# Changing a nanobody against the transcriptional repressor NrdR

The target was the transcriptional repressor NrdR from Lachnospiraceae, possibly a single domain of it: MCGKRFTTYEKVETIPLIIIKKDNNREQYNRKKIENGVLRACYKRPVSADAIQKTVDAIETKIFSLEAKEIPSSTIGEIVMEEMKSLDEVAYVRFASVYREFKDVNTFMDELKKILDN

The starting nanobody, numbered sequentially rather than by an antibody scheme, was: QVQLQESGGGLEQAGDSLRLSCAASGLKLSLFGFGWFRQAPGKEREFVAYISSDDGSTYYTNSVKGRFTISRDNAKNTVYLQMNSLKPEDTAVYYCARAFPISPRSGKFYVAYWGQGTQVTVSS

Every structure and every effect on binding here came from computational prediction, not from measurement.

## 1. Position 53

We begin in CDR2, with asparagine in place of Ser53. The serine hydrogen-bonded to the target's Glu78 and, through the backbone, to its Lys103.

Binding was predicted to drop, so the starting design remained our template, the best design so far. The candidate could not be placed reliably on the target. Perhaps asparagine was too long for the space where serine fitted.

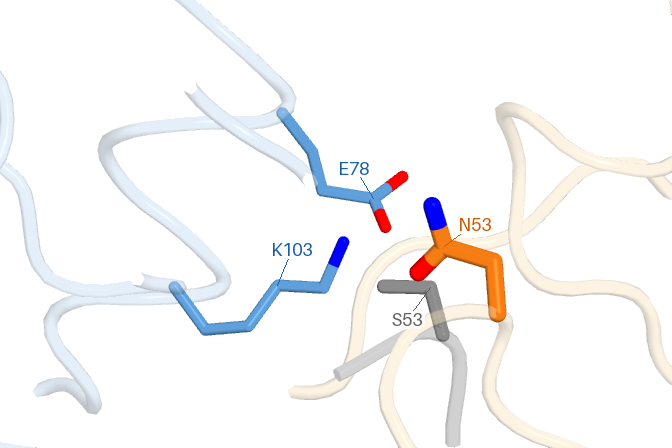
Asparagine in place of Ser53 near the target's Glu78 and Lys103, with the old side chain gray, the new one orange and target residues blue, as in all close-ups. Here and below, any dashes link polar atoms that lie close in one sampled model; the discussion ignores those that don't recur across predictions.

## 2. Position 101

Next came leucine in place of Pro101, a CDR3 residue that made a backbone hydrogen bond to the target's Thr75.

Predicted affinity turned out higher, and this candidate became the template. Leucine kept the same bond, so the contacts did not explain the gain. Removing proline's ring may have let the loop settle more comfortably.

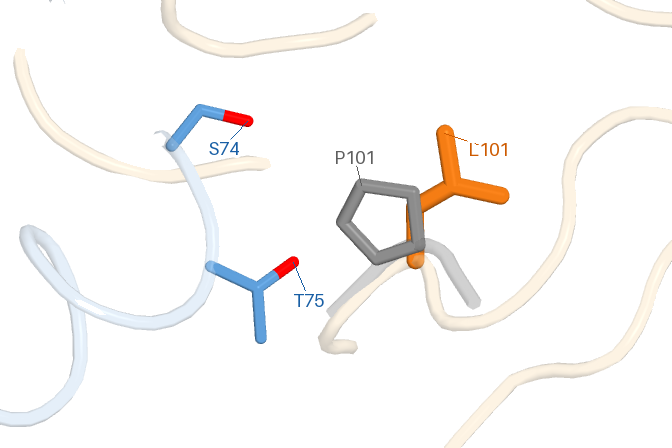
Leucine in place of Pro101, with the target's Ser74 and Thr75.

## 3. Position 100

One residue earlier, we had tyrosine in place of Phe100. The phenylalanine lay against the target's Thr75, Glu78, Ile79 and Glu82.

In the model, this change boosted binding, and it was carried forward. Tyrosine preserved those contacts and added a hydrogen bond to Glu82, although the binder's Leu31 lost touch with the target's Ala96. The hydroxyl probably made the difference, giving the ring a way to engage the acid beside it.

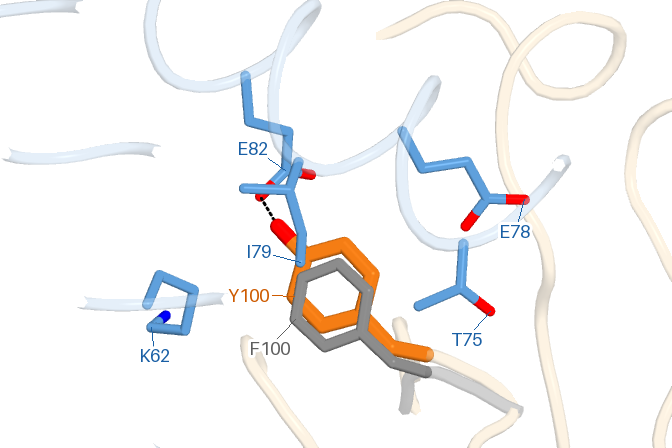
Tyrosine in place of Phe100, among the target's Lys62, Thr75, Glu78, Ile79 and Glu82.

## 4. Position 50

Back in CDR2, the change was arginine in place of Tyr50, which only grazed the target's Glu78.

This variant was predicted to lose a great deal of affinity, and the template stood. You might have expected a salt bridge, but arginine found no lasting partner on the target, while the binder's Leu31 regained the target's Ala96. The contacts hardly accounted for such a loss; the tyrosine may have been supporting the binder's own loops.

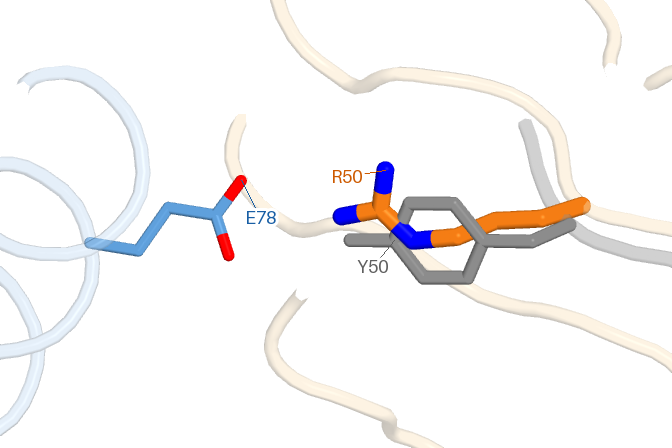
Arginine in place of Tyr50, with the target's Glu78.

## 5. Position 31

In CDR1, we had tryptophan in place of Leu31, which rested against the target's Met81 and Arg100.

Adding tryptophan made binding about the same in the prediction, so leucine stayed. The larger ring kept both neighbors and also reached the target's Tyr92 and Ala96. Apparently this patch had room for bulk, but leucine already supplied what was useful.

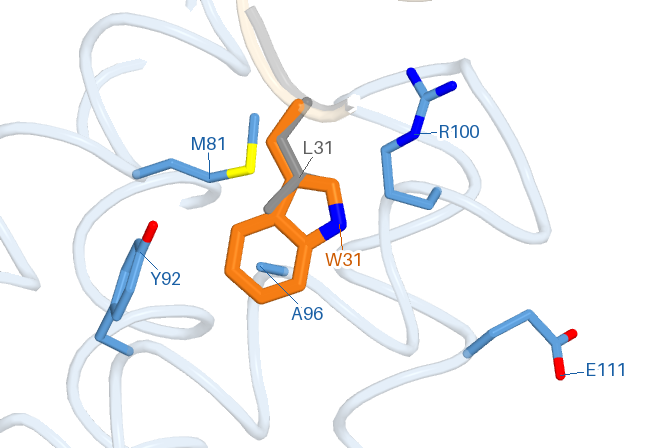
Tryptophan in place of Leu31, with the target's Met81, Tyr92, Ala96, Arg100 and Glu111.

## 6. Positions 30, 101 and 113

This candidate combined arginine in place of Ser30, arginine in place of Leu101 and methionine in place of Tyr113. Ser30 in CDR1 brushed the target's Arg100. In CDR3, Leu101 held the backbone bond to the target's Thr75, and Tyr113 skimmed its Glu82.

The computed binding was far inferior to the template's, and nothing was kept. No dependable complex emerged. An arginine near the target's Arg100 could have been repelled, but we cannot single out any one change.

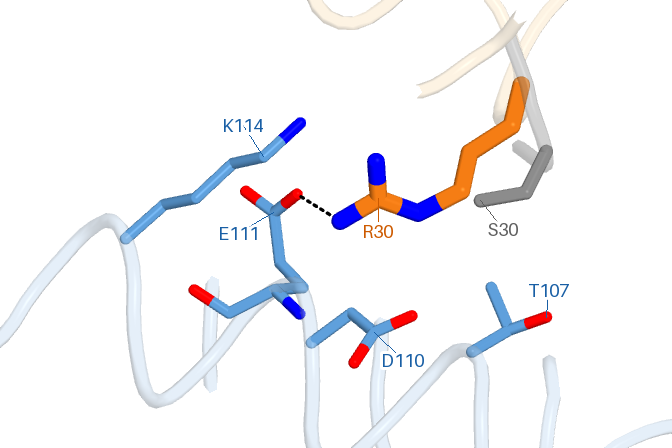
Arginine in place of Ser30, with the target's Thr107, Asp110, Glu111 and Lys114.

## 7. Position 110

Then came lysine in place of Tyr110, a CDR3 residue that leaned on the target's Leu66.

Predicted binding rose, giving us a new template. Lysine still lay against Leu66, presumably using the hydrocarbon stretch of its side chain, while the binder's Tyr100 lost contact with the target's Glu78. The ring was evidently dispensable, but the contacts left the gain unexplained.

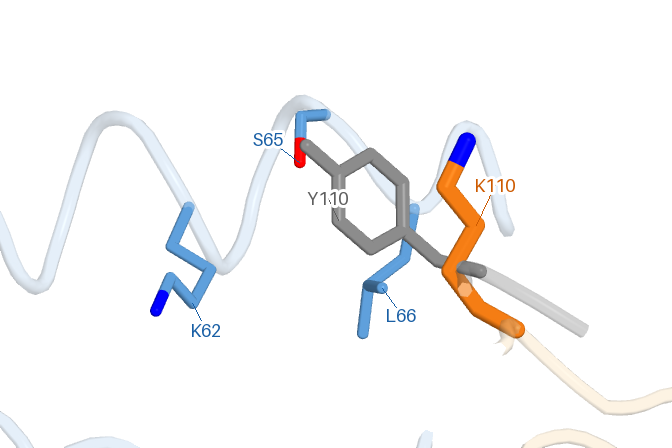
Lysine in place of Tyr110, beside the target's Lys62, Ser65 and Leu66.

## 8. Positions 31, 33, 50 and 98

Here we had glutamate in place of Leu31, arginine in place of Gly33, glycine in place of Tyr50 and histidine in place of Arg98. Leu31 touched the target's Met81. The others converged on the target's Glu78: Gly33 in CDR1 through a backbone hydrogen bond, Tyr50 faintly, and Arg98 in CDR3 through a salt bridge, alongside another to Glu82.

Modelled affinity came out far lower, and the template was retained. The binder's position became uncertain. Plausibly, putting charge on a hydrophobic contact while disturbing the partners of Glu78 was too much, though the individual costs remained unknown.

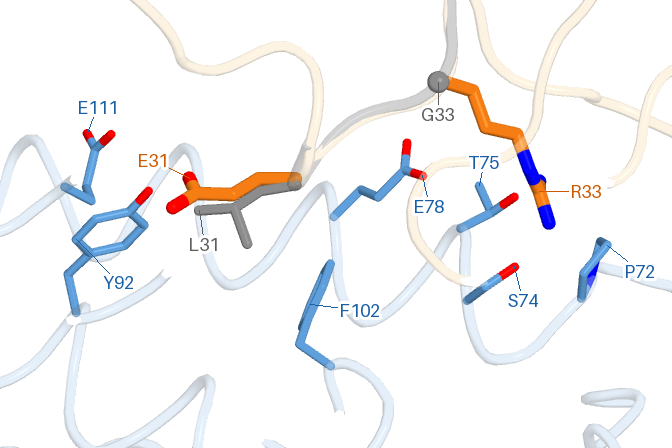
Glutamate in place of Leu31 and arginine in place of Gly33, laid onto the earlier design's pose, with target residues including Ser74, Thr75, Glu78 and Tyr92.

## 9. Positions 32, 98, 100 and 102

This candidate carried asparagine in place of each of Phe32, Arg98 and Tyr100, plus proline in place of Ile102. Phe32 in CDR1 covered the target's Glu78, Met81 and Glu82, and Arg98 paired with both acids. Tyr100 hydrogen-bonded to the target's Lys62 and Glu82 and lay against its Thr75 and Ile79, while Ile102 in CDR3 met its Leu66.

Together, the changes sharply reduced predicted binding and were dropped. The model found no convincing arrangement. Small polar side chains probably could not replace the rings and positive charge, and proline may also have distorted the loop.

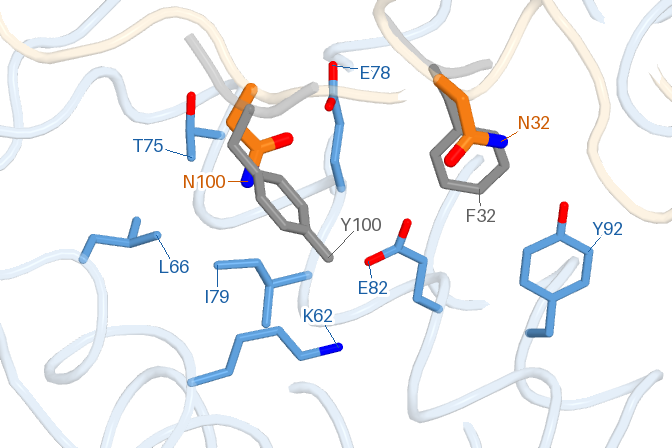
Asparagine in place of Tyr100 and of Phe32, laid onto the earlier design's pose, with target residues including Lys62, Thr75, Glu78, Ile79 and Glu82.

## 10. Position 106

Further along CDR3, we had threonine in place of Ser106, which had no persistent contact with the target.

This variant was expected to keep roughly the template's affinity, and it was not adopted. Threonine also stayed clear of the target, so its extra methyl group presumably had nothing to engage.

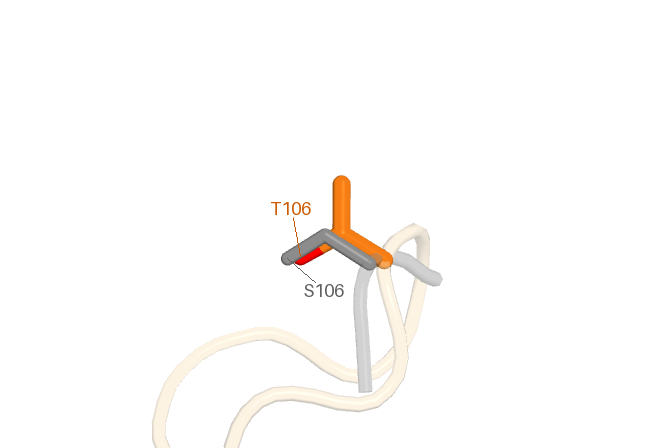
Threonine in place of Ser106, with no target residue close enough to be drawn.

## 11. Positions 28, 53, 104 and 105

The next set was threonine in place of Lys28, glycine in place of Ser53, alanine in place of Pro104 and serine in place of Arg105. Lys28 in CDR1 just reached the target's Lys114, and Ser53 hydrogen-bonded to its Glu78. The two CDR3 residues made no regular contact.

Adding these changes made predicted binding tighter, and all four entered the template. Thr28 touched and hydrogen-bonded to the target's Glu111, and Gly53 made a backbone bond to its Arg100; Ala104 and Ser105 remained out of contact. Removing a lysine near another lysine may have helped. Recall also the asparagine at 53: a preference for small residues would fit both results, although glycine was never tested alone.

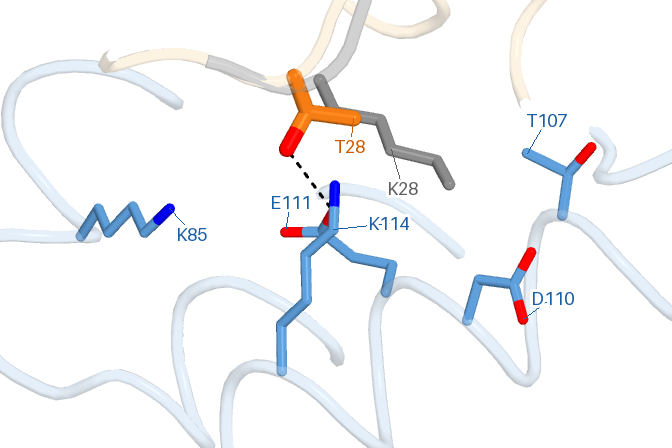
Threonine in place of Lys28, with the target's Lys85, Thr107, Asp110, Glu111 and Lys114.

## 12. Positions 52, 54 and 112

We then had valine in place of Ser52, isoleucine in place of Asp54 and leucine in place of Ala112. In CDR2, Asp54 formed a salt bridge with the target's Lys22 and touched its Ser74. Neither Ser52 beside it nor Ala112 in CDR3 engaged the target consistently.

In predicted binding, this candidate was superior to the template and replaced it. Ile54 settled against the target's Tyr99, Arg100 and Lys103, while Val52 and Leu112 lightly touched its Ser74 and Glu82, respectively. The new hydrogen bonds from Thr28 and Gly53 disappeared, as did a contact between Leu31 and the target's Phe102. Hydrophobic packing against a ring and long basic side chains may have outweighed those losses and the lost salt bridge, but the credit belonged to the set.

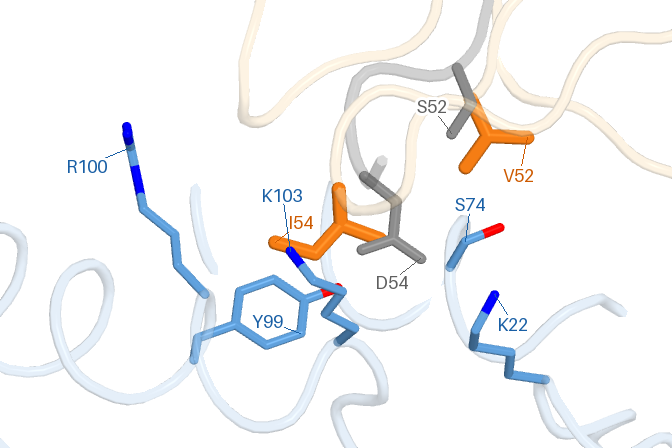
Isoleucine in place of Asp54 and valine in place of Ser52, with the target's Lys22, Ser74, Tyr99, Arg100 and Lys103.

## 13. Position 33

Returning to CDR1, we had histidine in place of Gly33, whose backbone hydrogen-bonded to the target's Glu78.

Computed binding dropped steeply, so glycine stayed. Histidine kept the backbone bond and added packing and another hydrogen bond to Glu78. The binder's Gly53 also bonded to that glutamate, and Ile54 reached the target's Met81. But Arg98 lost its salt bridge to Glu78, and Leu31 lost the target's Arg100. A bulky residue here probably displaced more valuable interactions, which would also fit the earlier candidate containing arginine at 33.

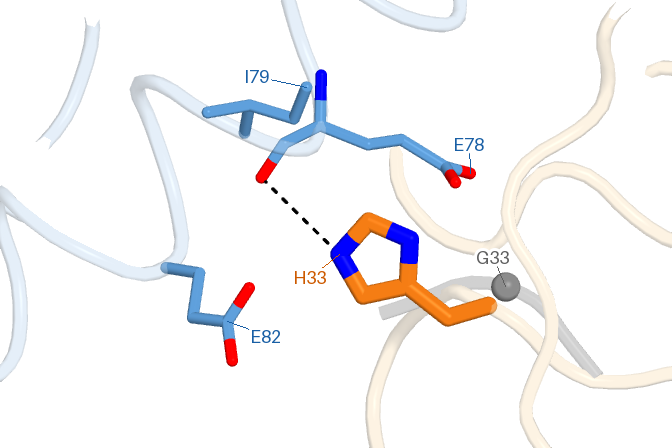
Histidine in place of Gly33, with the old binder laid onto the new pose beside the target's Glu78, Ile79 and Glu82.

## 14. Position 29

Also in CDR1 came valine in place of Leu29, a residue with no stable target contact.

Predicted affinity turned out essentially unchanged, and the template remained. Valine likewise stayed off the target, which probably explains the tolerance. The binder's Asp55 lost a salt bridge to the target's Lys22, without evident cost.

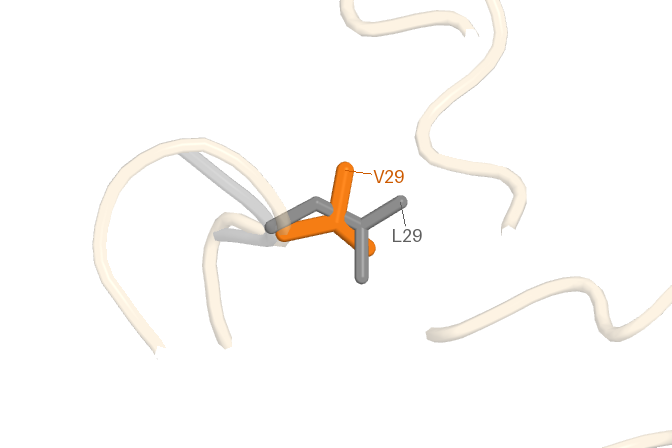
Valine in place of Leu29, with no target residue close enough to be drawn.

## 15. Positions 29, 107 and 108

Valine in place of Leu29 appeared again, now with leucine in place of Gly107 and arginine in place of Lys108, both in CDR3. Of the old residues, only Lys108 approached the target, glancing off its Glu67.

The combination did not appreciably alter modelled binding and was left out. Val29 and Leu107 made no sustained contact, and Arg108 only skimmed the target's Leu66, Glu67 and Ala68. The binder's Asp55 again lost its salt bridge. These positions seemed too peripheral for such changes to matter.

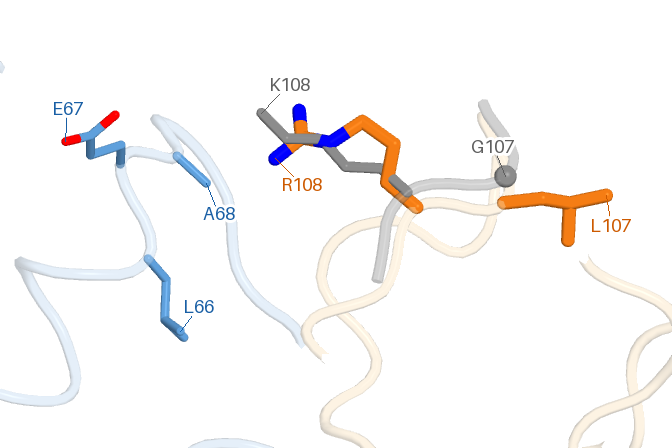
Arginine in place of Lys108 and leucine in place of Gly107, with the target's Leu66, Glu67 and Ala68.

## What this target wants from a binder

The best design was candidate 12, which retained the changes from candidates 2, 3, 7 and 11. It had a confidently modelled interface and was predicted to bind far better than the starting nanobody.

Its sequence was: QVQLQESGGGLEQAGDSLRLSCAASGLTLSLFGFGWFRQAPGKEREFVAYIVGIDGSTYYTNSVKGRFTISRDNAKNTVYLQMNSLKPEDTAVYYCARAYLISASSGKFKVLYWGQGTQVTVSS

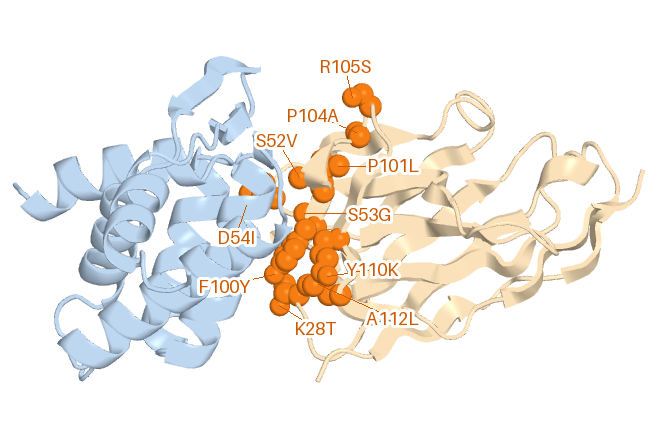
The whole final complex, with the target pale blue, the binder pale orange and side chains that differ from the start shown as orange spheres.

So what did the predictions favor? At the center, they favored a binder built around the target's Glu78 and Glu82. Arg98 supplied the positive charge, Gly33 a backbone bond without bulk, Phe32 an aromatic cover, and Tyr100 a ring with a hydroxyl for Glu82.

Around that center, they favored hydrocarbon contacts: Leu31 against the target's Met81, Tyr92 and Arg100; Leu101 against its Pro72, with the backbone bond to Thr75 intact; and Ile102 and Lys110 against its Leu66. Ile54, on the target's Tyr99, Arg100 and Lys103, fitted this pattern, though it arrived with other changes. At the edges, the binder's Ser30 hydrogen-bonded to the target's Arg100, and Asp55 paired with its Lys22.

The predictions argued against bulk at binder position 33, arginine at 50, asparagine at 53, and stripping out the central rings and Arg98 together. Additional contacts alone were a poor guide, and the favored designs were those that kept the arrangement around the two glutamates in place.